The target is a DUF4174 domain-containing protein from Dyadobacter, and the sequence used here may be a single domain of it.

Target sequence: MLLLTDQPRRVLLFYKNENKEVWNKQTAELEANKAGVKDRDINIESYEFSKNPELWKKWKIDPSKSFTFILIGRDGGEKHRSEKVVSHQELFGKIDAMPMRKNEVR

Starting binder, a helical minibinder of 63 residues: SEEERRERERVMRELRRRLESGARALAEYESKGIEMDPGEKAYLKAKMADHLVMLRALEALSQ

Folding the sequences together gives this model.
Amino acid sequence: MLLLTDQPRRVLLFYKNENKEVWNKQTAELEANKAGVKDRDINIESYEFSKNPELWKKWKIDPSKSFTFILIGRDGGEKHRSEKVVSHQELFGKIDAMPMRKNEVR
Amino acid sequence: SEEERRERERVMRELRRRLESGARALAEYESKGIEMDPGEKAYLKAKMADHLVMLRALEALSQ
């Protein structure tokens, strides 16, 4: 029965091929903590600028920045944005404070 | 069938559990005076309303 499923949380990672250092660090941070990422139902999506210029407009991303992190809650609302690596402690802390997360955890 | 009845009862138990958990979460924020993100609050309430409608429908089938 599919009636009890929710929309996943989303982490959007925007990067530029010519300068991917921050994106590499961010993806390594998420991979090293993939159990916590999975437990919080987070989908990780990465988008490279030259292949996705329309998304920079959609999300109003500063085109001078080499990296942008966006957290989207289950409600589809933007919850956090950063141009630097977001640690798993910060990411999980933000999610764990959300009412929907408290409803999920017994 | 008996299989359908058991599945229906299982889903009803889970719906009740989720409704109780959502109510506790909302009550906790209110009692602590902590502002809840409006989008998160609206989404939680909408999910609880959906679950209540489903629960009532399944209860009617069990009469």

The site on the target brings together a loop around Leu3 to Gln7, a loop at Gly73 to Asp75, the strand residue Lys79, and a mostly helical stretch from Ala97 to Arg106. All structures and binding outcomes here come from computation, and none is measured. Each mutant is built on and compared with the parent sequence, meaning the best design up to that point.

Q: The starting binder has no reliable placement on the target, so His51, in its second helix, has no known partner. Does H51Y improve predicted binding?

A: Yes, and this mutant becomes the parent sequence. The binder now settles into place with Tyr51 against target Leu4. A larger aromatic ring plausibly covers that hydrophobic side chain better than histidine does.

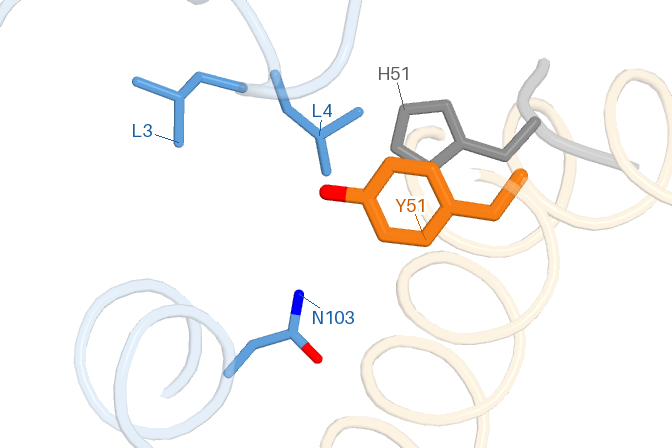
H51Y is shown with the old side chain in gray, the new one in orange, and target Leu3, Leu4 and Asn103 in blue. Each close-up shows one of several predicted models, with close polar atoms joined by dashes; a bond that most other predictions lack is treated as absent in the text.

Q: Binder Asp37, in the loop between the helices, forms a salt bridge with target Lys79 but also sits near the negative target Asp75. How does D37A change predicted affinity?

A: It probably lowers it sharply, and the parent sequence stays. The mutant has no dependable docking position. Alanine may be too small to offer anything in place of the salt bridge, a loss that would outweigh any relief from repulsion.

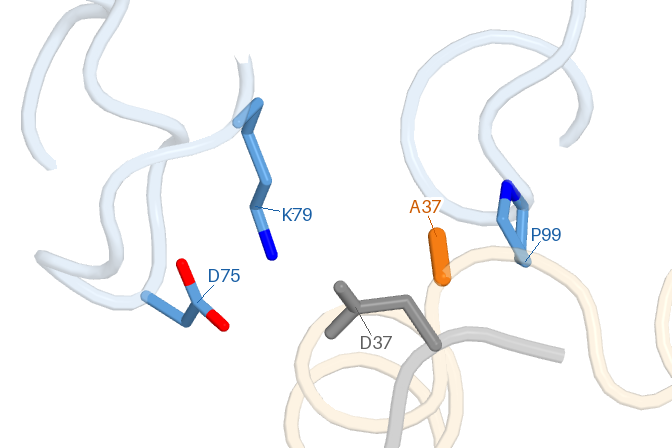
D37A is shown with target Asp75, Lys79 and Pro99.

Q: Binder Arg24, in the first helix, makes no lasting contact with the target. Should I prioritize R24E when choosing which binders to make?

A: There is no particular reason to; predicted binding is about the same, and the swap is not kept. Glu24 only grazes target Arg106, probably too lightly for the opposite charges to help much. A backbone hydrogen bond to target Asn103 passes from binder Gly22 to Arg18.

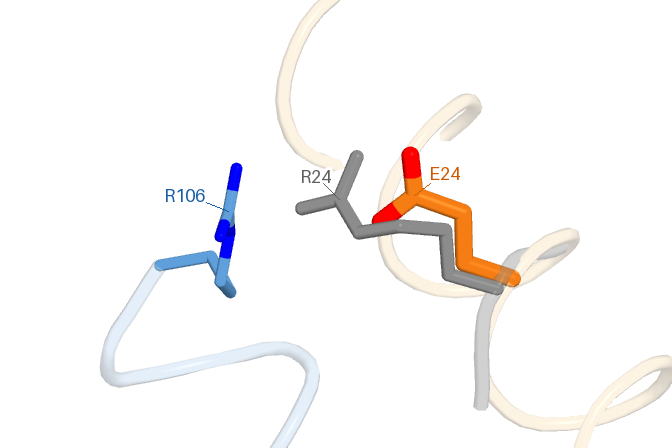
R24E is shown with target Arg106.

Q: Binder Leu44, in the second helix, rests against target Pro99, Met100 and Asn103. Does L44V improve predicted binding?

A: No, it makes it far worse, and Leu44 stays. No convincing complex forms in the model. Valine is also hydrophobic, but it is shorter and less suited to a helix, so it probably cannot fill the same space.

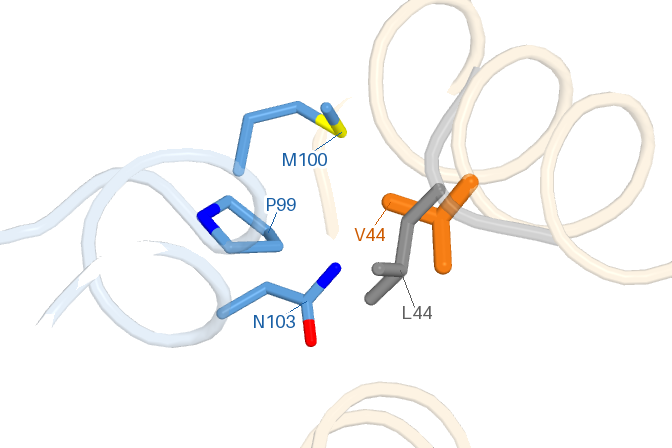
L44V is shown with target Pro99, Met100 and Asn103.

Q: Binder Asp37 pairs with target Lys79, and binder Tyr51 lies on target Leu4. Should I prioritize D37Y together with Y51F?

A: Not especially; computed binding is roughly unchanged, and neither swap carries forward. The binder shifts, with Tyr37 against target Met98 and Phe51 just brushing target Arg106. New packing may compensate for the lost salt bridge, though the effects of the two swaps cannot be separated.

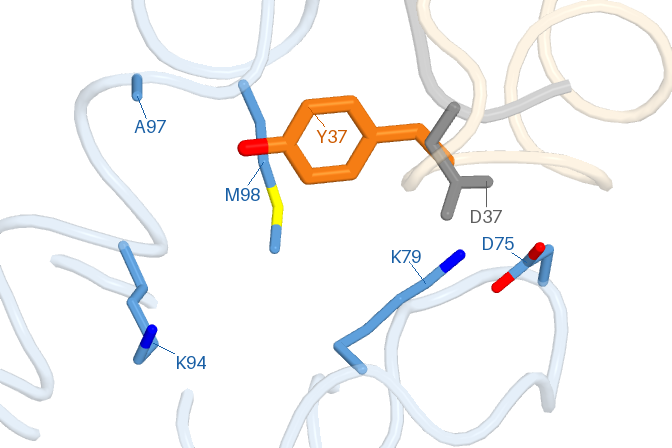
D37Y is shown with target Asp75, Lys79, Lys94, Ala97 and Met98.

Q: Binder Tyr43, in the second helix, hydrogen bonds to target Asp6 and nestles among target Asp6, Arg74, Asp75 and Met100. Does Y43L improve predicted binding?

A: No, it makes it worse, so Tyr43 remains. The mutant cannot be placed with confidence. Leucine lacks both the hydroxyl and the flat ring, which together seem to suit this partly charged patch.

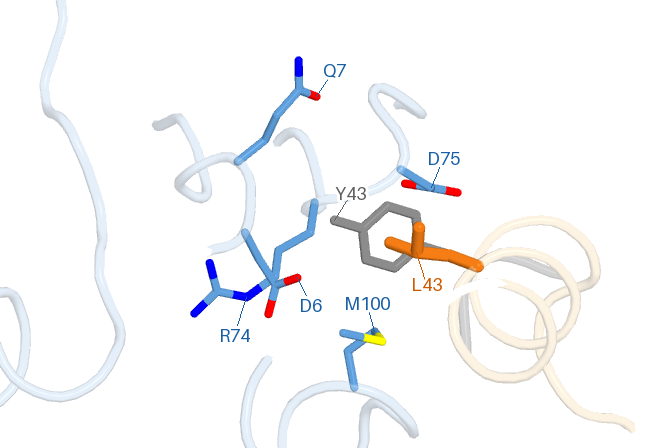
Y43L is shown with target Asp6, Gln7, Arg74, Asp75 and Met100.

Q: In the binder's second helix, Asp50 has no regular partner, while Tyr51 contacts target Leu4. How does D50Q with Y51E change predicted affinity?

A: It probably lowers it, and both swaps are dropped. The binder's position becomes uncertain. Putting a charge in place of a ring beside a leucine is the likelier cause, although D50Q may contribute.

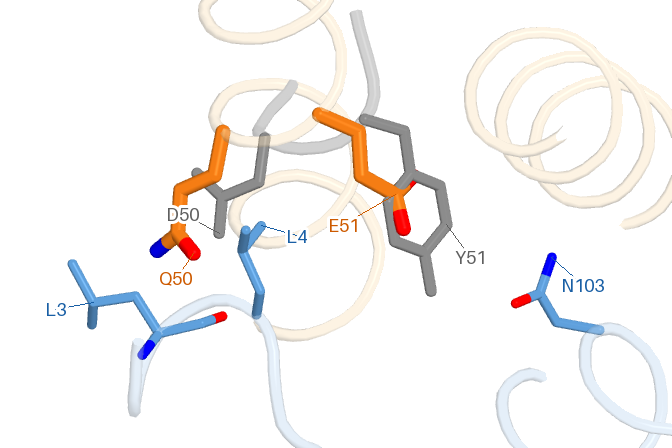
Y51E and D50Q are shown with target Leu3, Leu4 and Asn103.

Q: Binder Lys47, in the second helix, forms a salt bridge with target Asp6 and leans on target Met100. Should I prioritize K47R?

A: This comparison gives no reason to; predicted binding holds about level, and the parent sequence stands. Arg47 keeps the salt bridge but not the Met100 contact, and binder Arg18 gains a hydrogen bond to the backbone of target Leu4. Either positive side chain apparently satisfies Asp6.

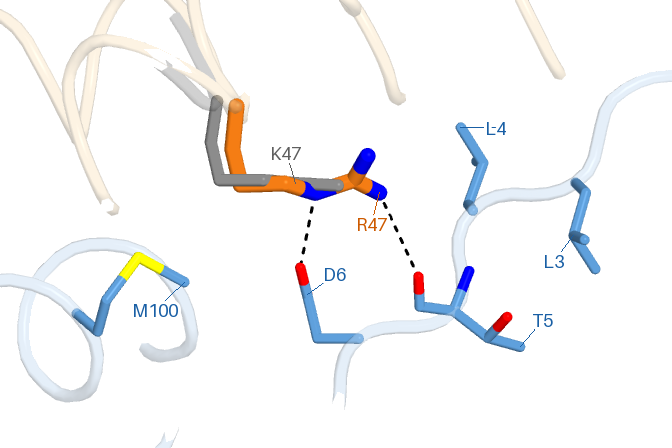
K47R is shown with target Leu3, Leu4, Thr5, Asp6 and Met100.

Q: Binder Ala25, in the first helix, only just reaches target Pro99 and Lys102. Does A25L improve predicted binding?

A: Yes, by a large margin, and A25L joins H51Y in the parent sequence. Leu25 presses against target Lys102 and Asn103. It likely fills space that alanine leaves open, since even a lysine offers a hydrocarbon stem to pack against. Binder Arg18 also gains a backbone hydrogen bond to target Asn103, while binder Ser21 and Gly22 lose their hydrogen bonds to this stretch.

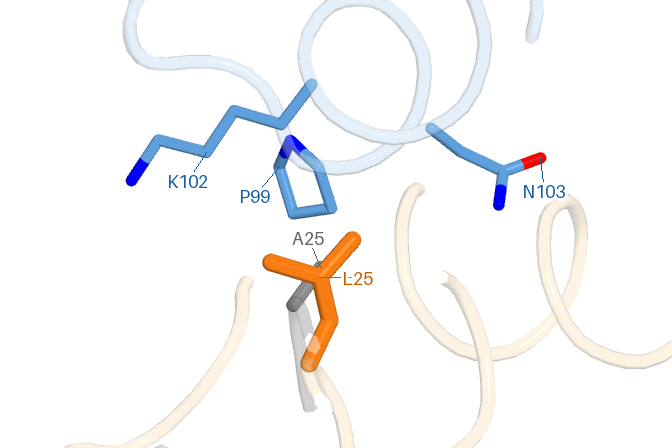
A25L is shown with target Pro99, Lys102 and Asn103.

Q: Binder Arg18, in the first helix, lies against target Leu4 and Glu104 and makes a backbone hydrogen bond to target Asn103. How does R18Q change predicted affinity?

A: It probably lowers it a great deal, so Arg18 stays. Gln18 merely skims Asn103, and binder Glu40 and Leu44 lose packing on target Met98 and Asn103, respectively. Arginine's reach, along with its charge near Glu104, may help seat the whole binder.

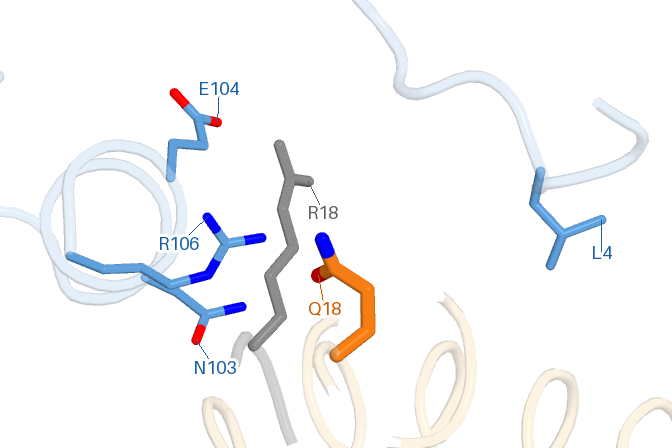
R18Q is shown with target Leu4, Asn103, Glu104 and Arg106.

Q: Binder Asp37 still bridges to target Lys79, close to target Asp75. Should I prioritize D37E?

A: There is little reason to; modelled binding is about the same, and Asp37 is retained. Glu37 has the same attraction to Lys79 and the same unfavorable neighbor in Asp75, which suggests that the loop accommodates either length of acid.

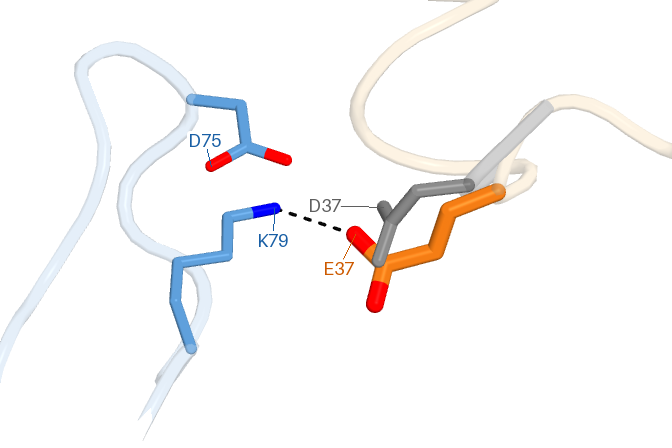
D37E is shown with target Asp75 and Lys79.

Q: Binder Arg18 contacts target Leu4, Asn103 and Glu104, and Tyr29, farther along the same helix, lightly touches target Ala97, Pro99 and Lys102. Does R18E with Y29K improve predicted binding?

A: No, it makes it much worse, and neither swap is kept. No trustworthy arrangement of the complex emerges. Either swap could introduce repulsion, Glu18 with target Glu104 or Lys29 with target Lys102.

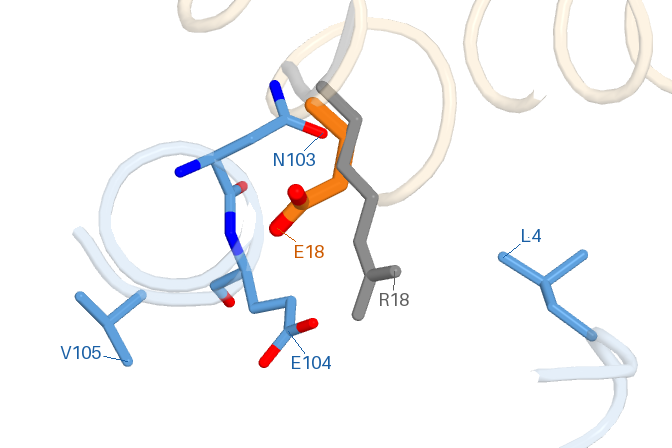
R18E is shown with target Leu4, Asn103, Glu104 and Val105, with the mutant laid onto the pose of the parent sequence.

Q: Binder Glu7, in the first helix, has no stable contact, while binder Leu44 sits on target Met100 and Asn103. How does E7R with L44A change predicted affinity?

A: It probably lowers it steeply, and the parent sequence is unchanged. The binder loses its defined placement. Given the result for L44V, shortening Leu44 is the likely cause, but E7R is not tested alone.

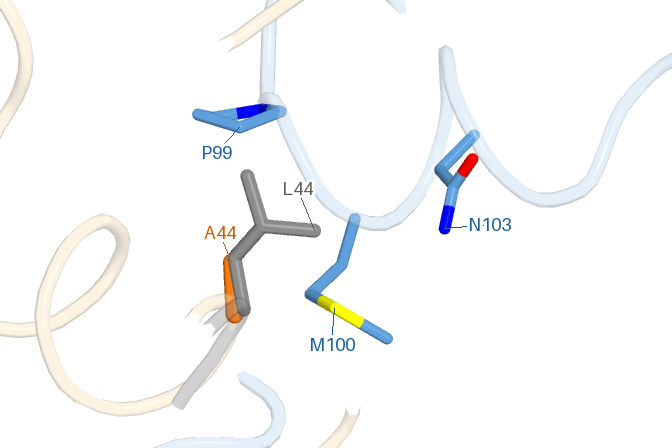
L44A is shown with target Pro99, Met100 and Asn103.

Q: Binder Arg18 meets target Leu4, Asn103 and Glu104. Binder Lys47 pairs with target Asp6, touches Met100 and now hydrogen bonds to the Thr5 backbone. Should I prioritize R18K with K47I?

A: No, deprioritize it; predicted binding falls a long way, and both swaps are discarded. Lys18 finds no steady partner despite its positive charge, and Ile47 keeps only the packing on Met100. Losses at both positions probably matter, in unknown proportion.

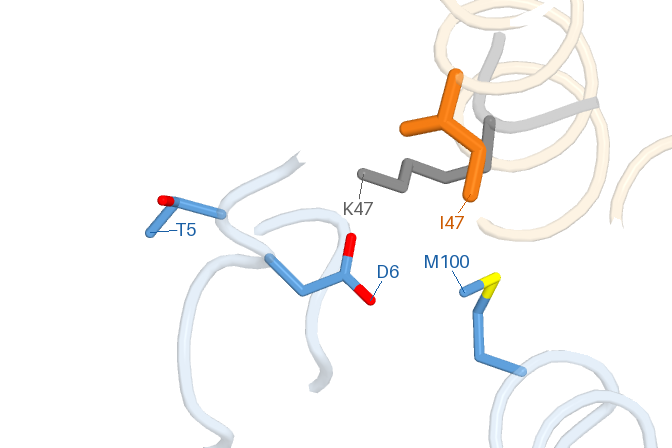
K47I is shown with target Thr5, Asp6 and Met100.

Q: Binder Arg24 has no consistent contact, and binder Lys47 engages target Thr5, Asp6 and Met100. Does R24E with K47R improve predicted binding?

A: Yes, and both swaps enter the parent sequence. Arg47 preserves the lysine's interactions and adds packing on Asp6, while Glu24 has no steady partner. Binder Arg17 gains a hydrogen bond to the backbone of target Arg106, and their positive charges no longer crowd each other. Binder Tyr43 also packs against Asp6. These adjustments may explain the gain, but the contacts do not settle why swaps that are neutral singly, before A25L, help together here.

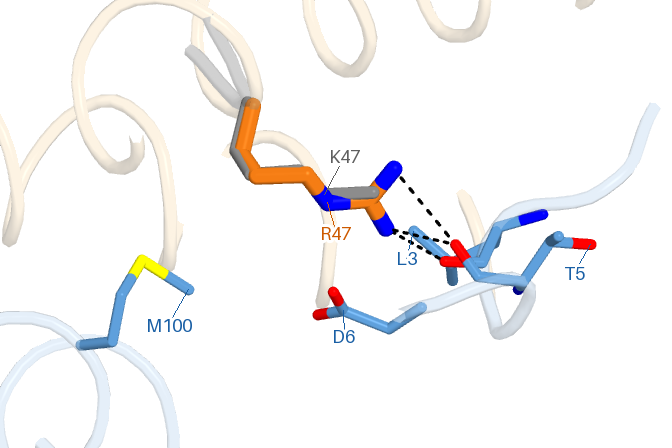
K47R is shown with target Leu3, Thr5, Asp6 and Met100.

Q: Binder Ala27, in the first helix, has no regular partner, while binder Arg47 forms a salt bridge with target Asp6 and also contacts Thr5 and Met100. How does A27R with R47Q change predicted affinity?

A: It probably lowers it greatly, so neither swap is adopted. Gln47 manages only a hydrogen bond to Asp6, Arg27 makes no lasting contact, and binder Arg18 and Leu44 lose contacts too. The missing charge at position 47 is a plausible cause, though A27R may share the blame.

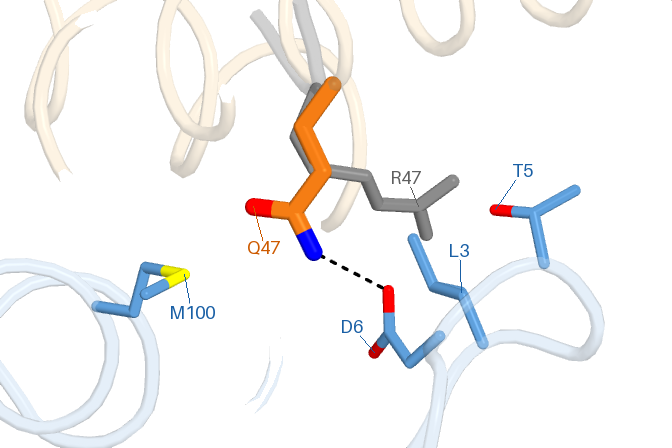
R47Q is shown with target Leu3, Thr5, Asp6 and Met100.

Q: Binder Ser21, in the first helix, brushes target Lys102, Asn103 and Arg106, and binder Tyr51 now only grazes target Met100 and Asn103. Should I prioritize S21A with Y51E?

A: No, deprioritize it; expected binding falls, and the parent sequence stays. Ala21 remains in faint contact with Asn103 and Arg106, and Glu51 has no stable partner. Binder Arg17 loses its hydrogen bonds to the backbone of target Asn103, Glu104 and Arg106, so the harm may be indirect and could come from either swap.

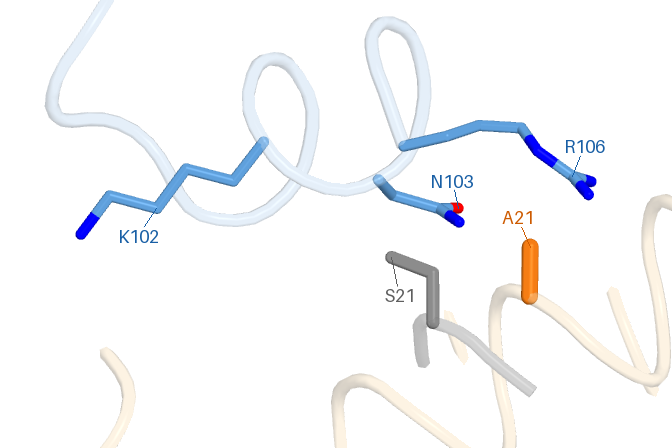
S21A is shown with target Lys102, Asn103 and Arg106.

Q: Binder Ser21 has the same light contacts with target Lys102, Asn103 and Arg106. Does S21G improve predicted binding?

A: No, it makes it worse, and Ser21 is kept. Gly21 just reaches target Asn103, binder Arg17 and Leu25 lose their hold on that residue, and binder Arg18 leaves target Glu104. Glycine's flexibility may loosen the helix that carries them.

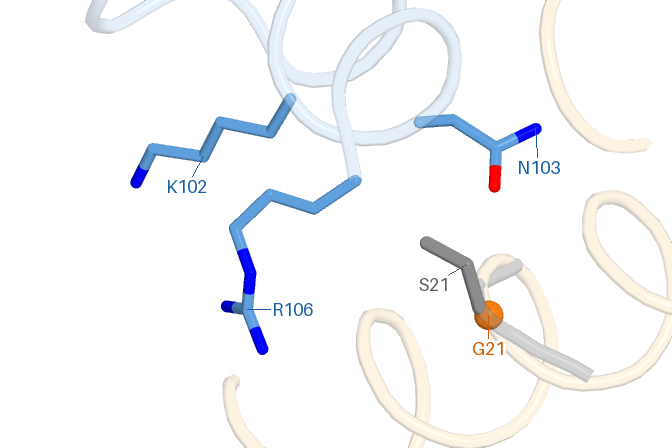
S21G is shown with target Lys102, Asn103 and Arg106.

Q: Binder Arg47 bonds to the backbone of target Thr5, pairs with Asp6 and lies against both Asp6 and Met100. How does R47M change predicted affinity?

A: It probably lowers it, so Arg47 stays. Met47 retains only the Met100 contact, and binder Tyr43 loses its hydrogen bond to target Asp6. This single swap suggests that a long hydrophobic side chain cannot stand in for a charged hydrogen bond donor here.

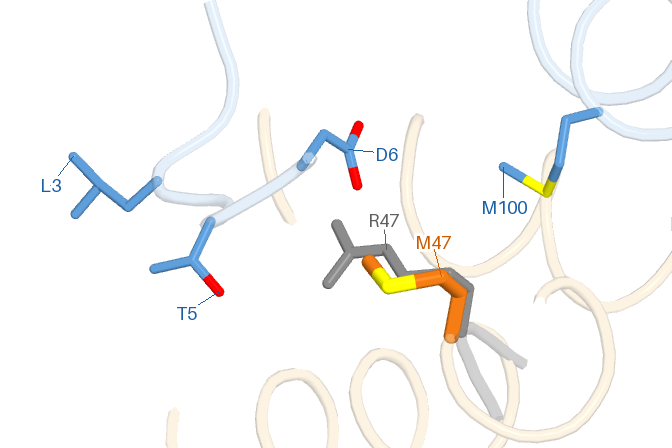
R47M is shown with target Leu3, Thr5, Asp6 and Met100.

The best design overall carries R24E, A25L, K47R and H51Y. It is predicted to bind far better than the starting binder, and its interface is modelled with confidence.

Its sequence is: SEEERRERERVMRELRRRLESGAELLAEYESKGIEMDPGEKAYLKARMADYLVMLRALEALSQ

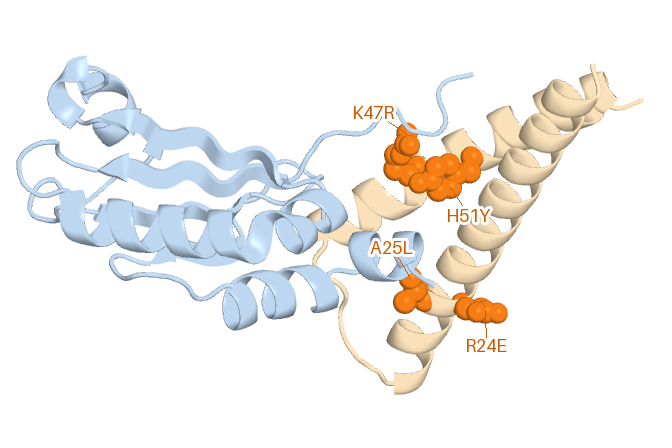
The whole final complex is shown with the target in pale blue, the binder in pale orange, and the side chains that differ from the start as orange spheres.

The predictions favor a binder that grips the target's Met98 to Arg106 stretch with both helices while also engaging target Asp6. On the binder's first helix, they favor leucine at 25 to pack against target Lys102 and Asn103, arginine at 18 beside target Glu104, and serine at 21. Binder Arg17 supplies hydrogen bonds to the target backbone, though no swap tests it.

On the second helix, they favor tyrosine at 43 for target Asp6 and its surroundings, a full-sized leucine at 44 for target Met100 and Asn103, and a positive side chain at 47 for Asp6, best as arginine together with Glu24. An aromatic residue at 51 helps early on, although its contact ends up light. Binder Glu40, also untested, pairs with target Lys79, as does either acid at loop position 37, where tyrosine is tolerated alongside Y51F in a shifted pose.

The predictions argue against shortening binder Leu44, replacing Arg18, trading Tyr43 for leucine, removing the charge at 47, and placing alanine at 37 or glycine at 21. Glutamate at 51 also looks unfavorable, though it appears only alongside other swaps.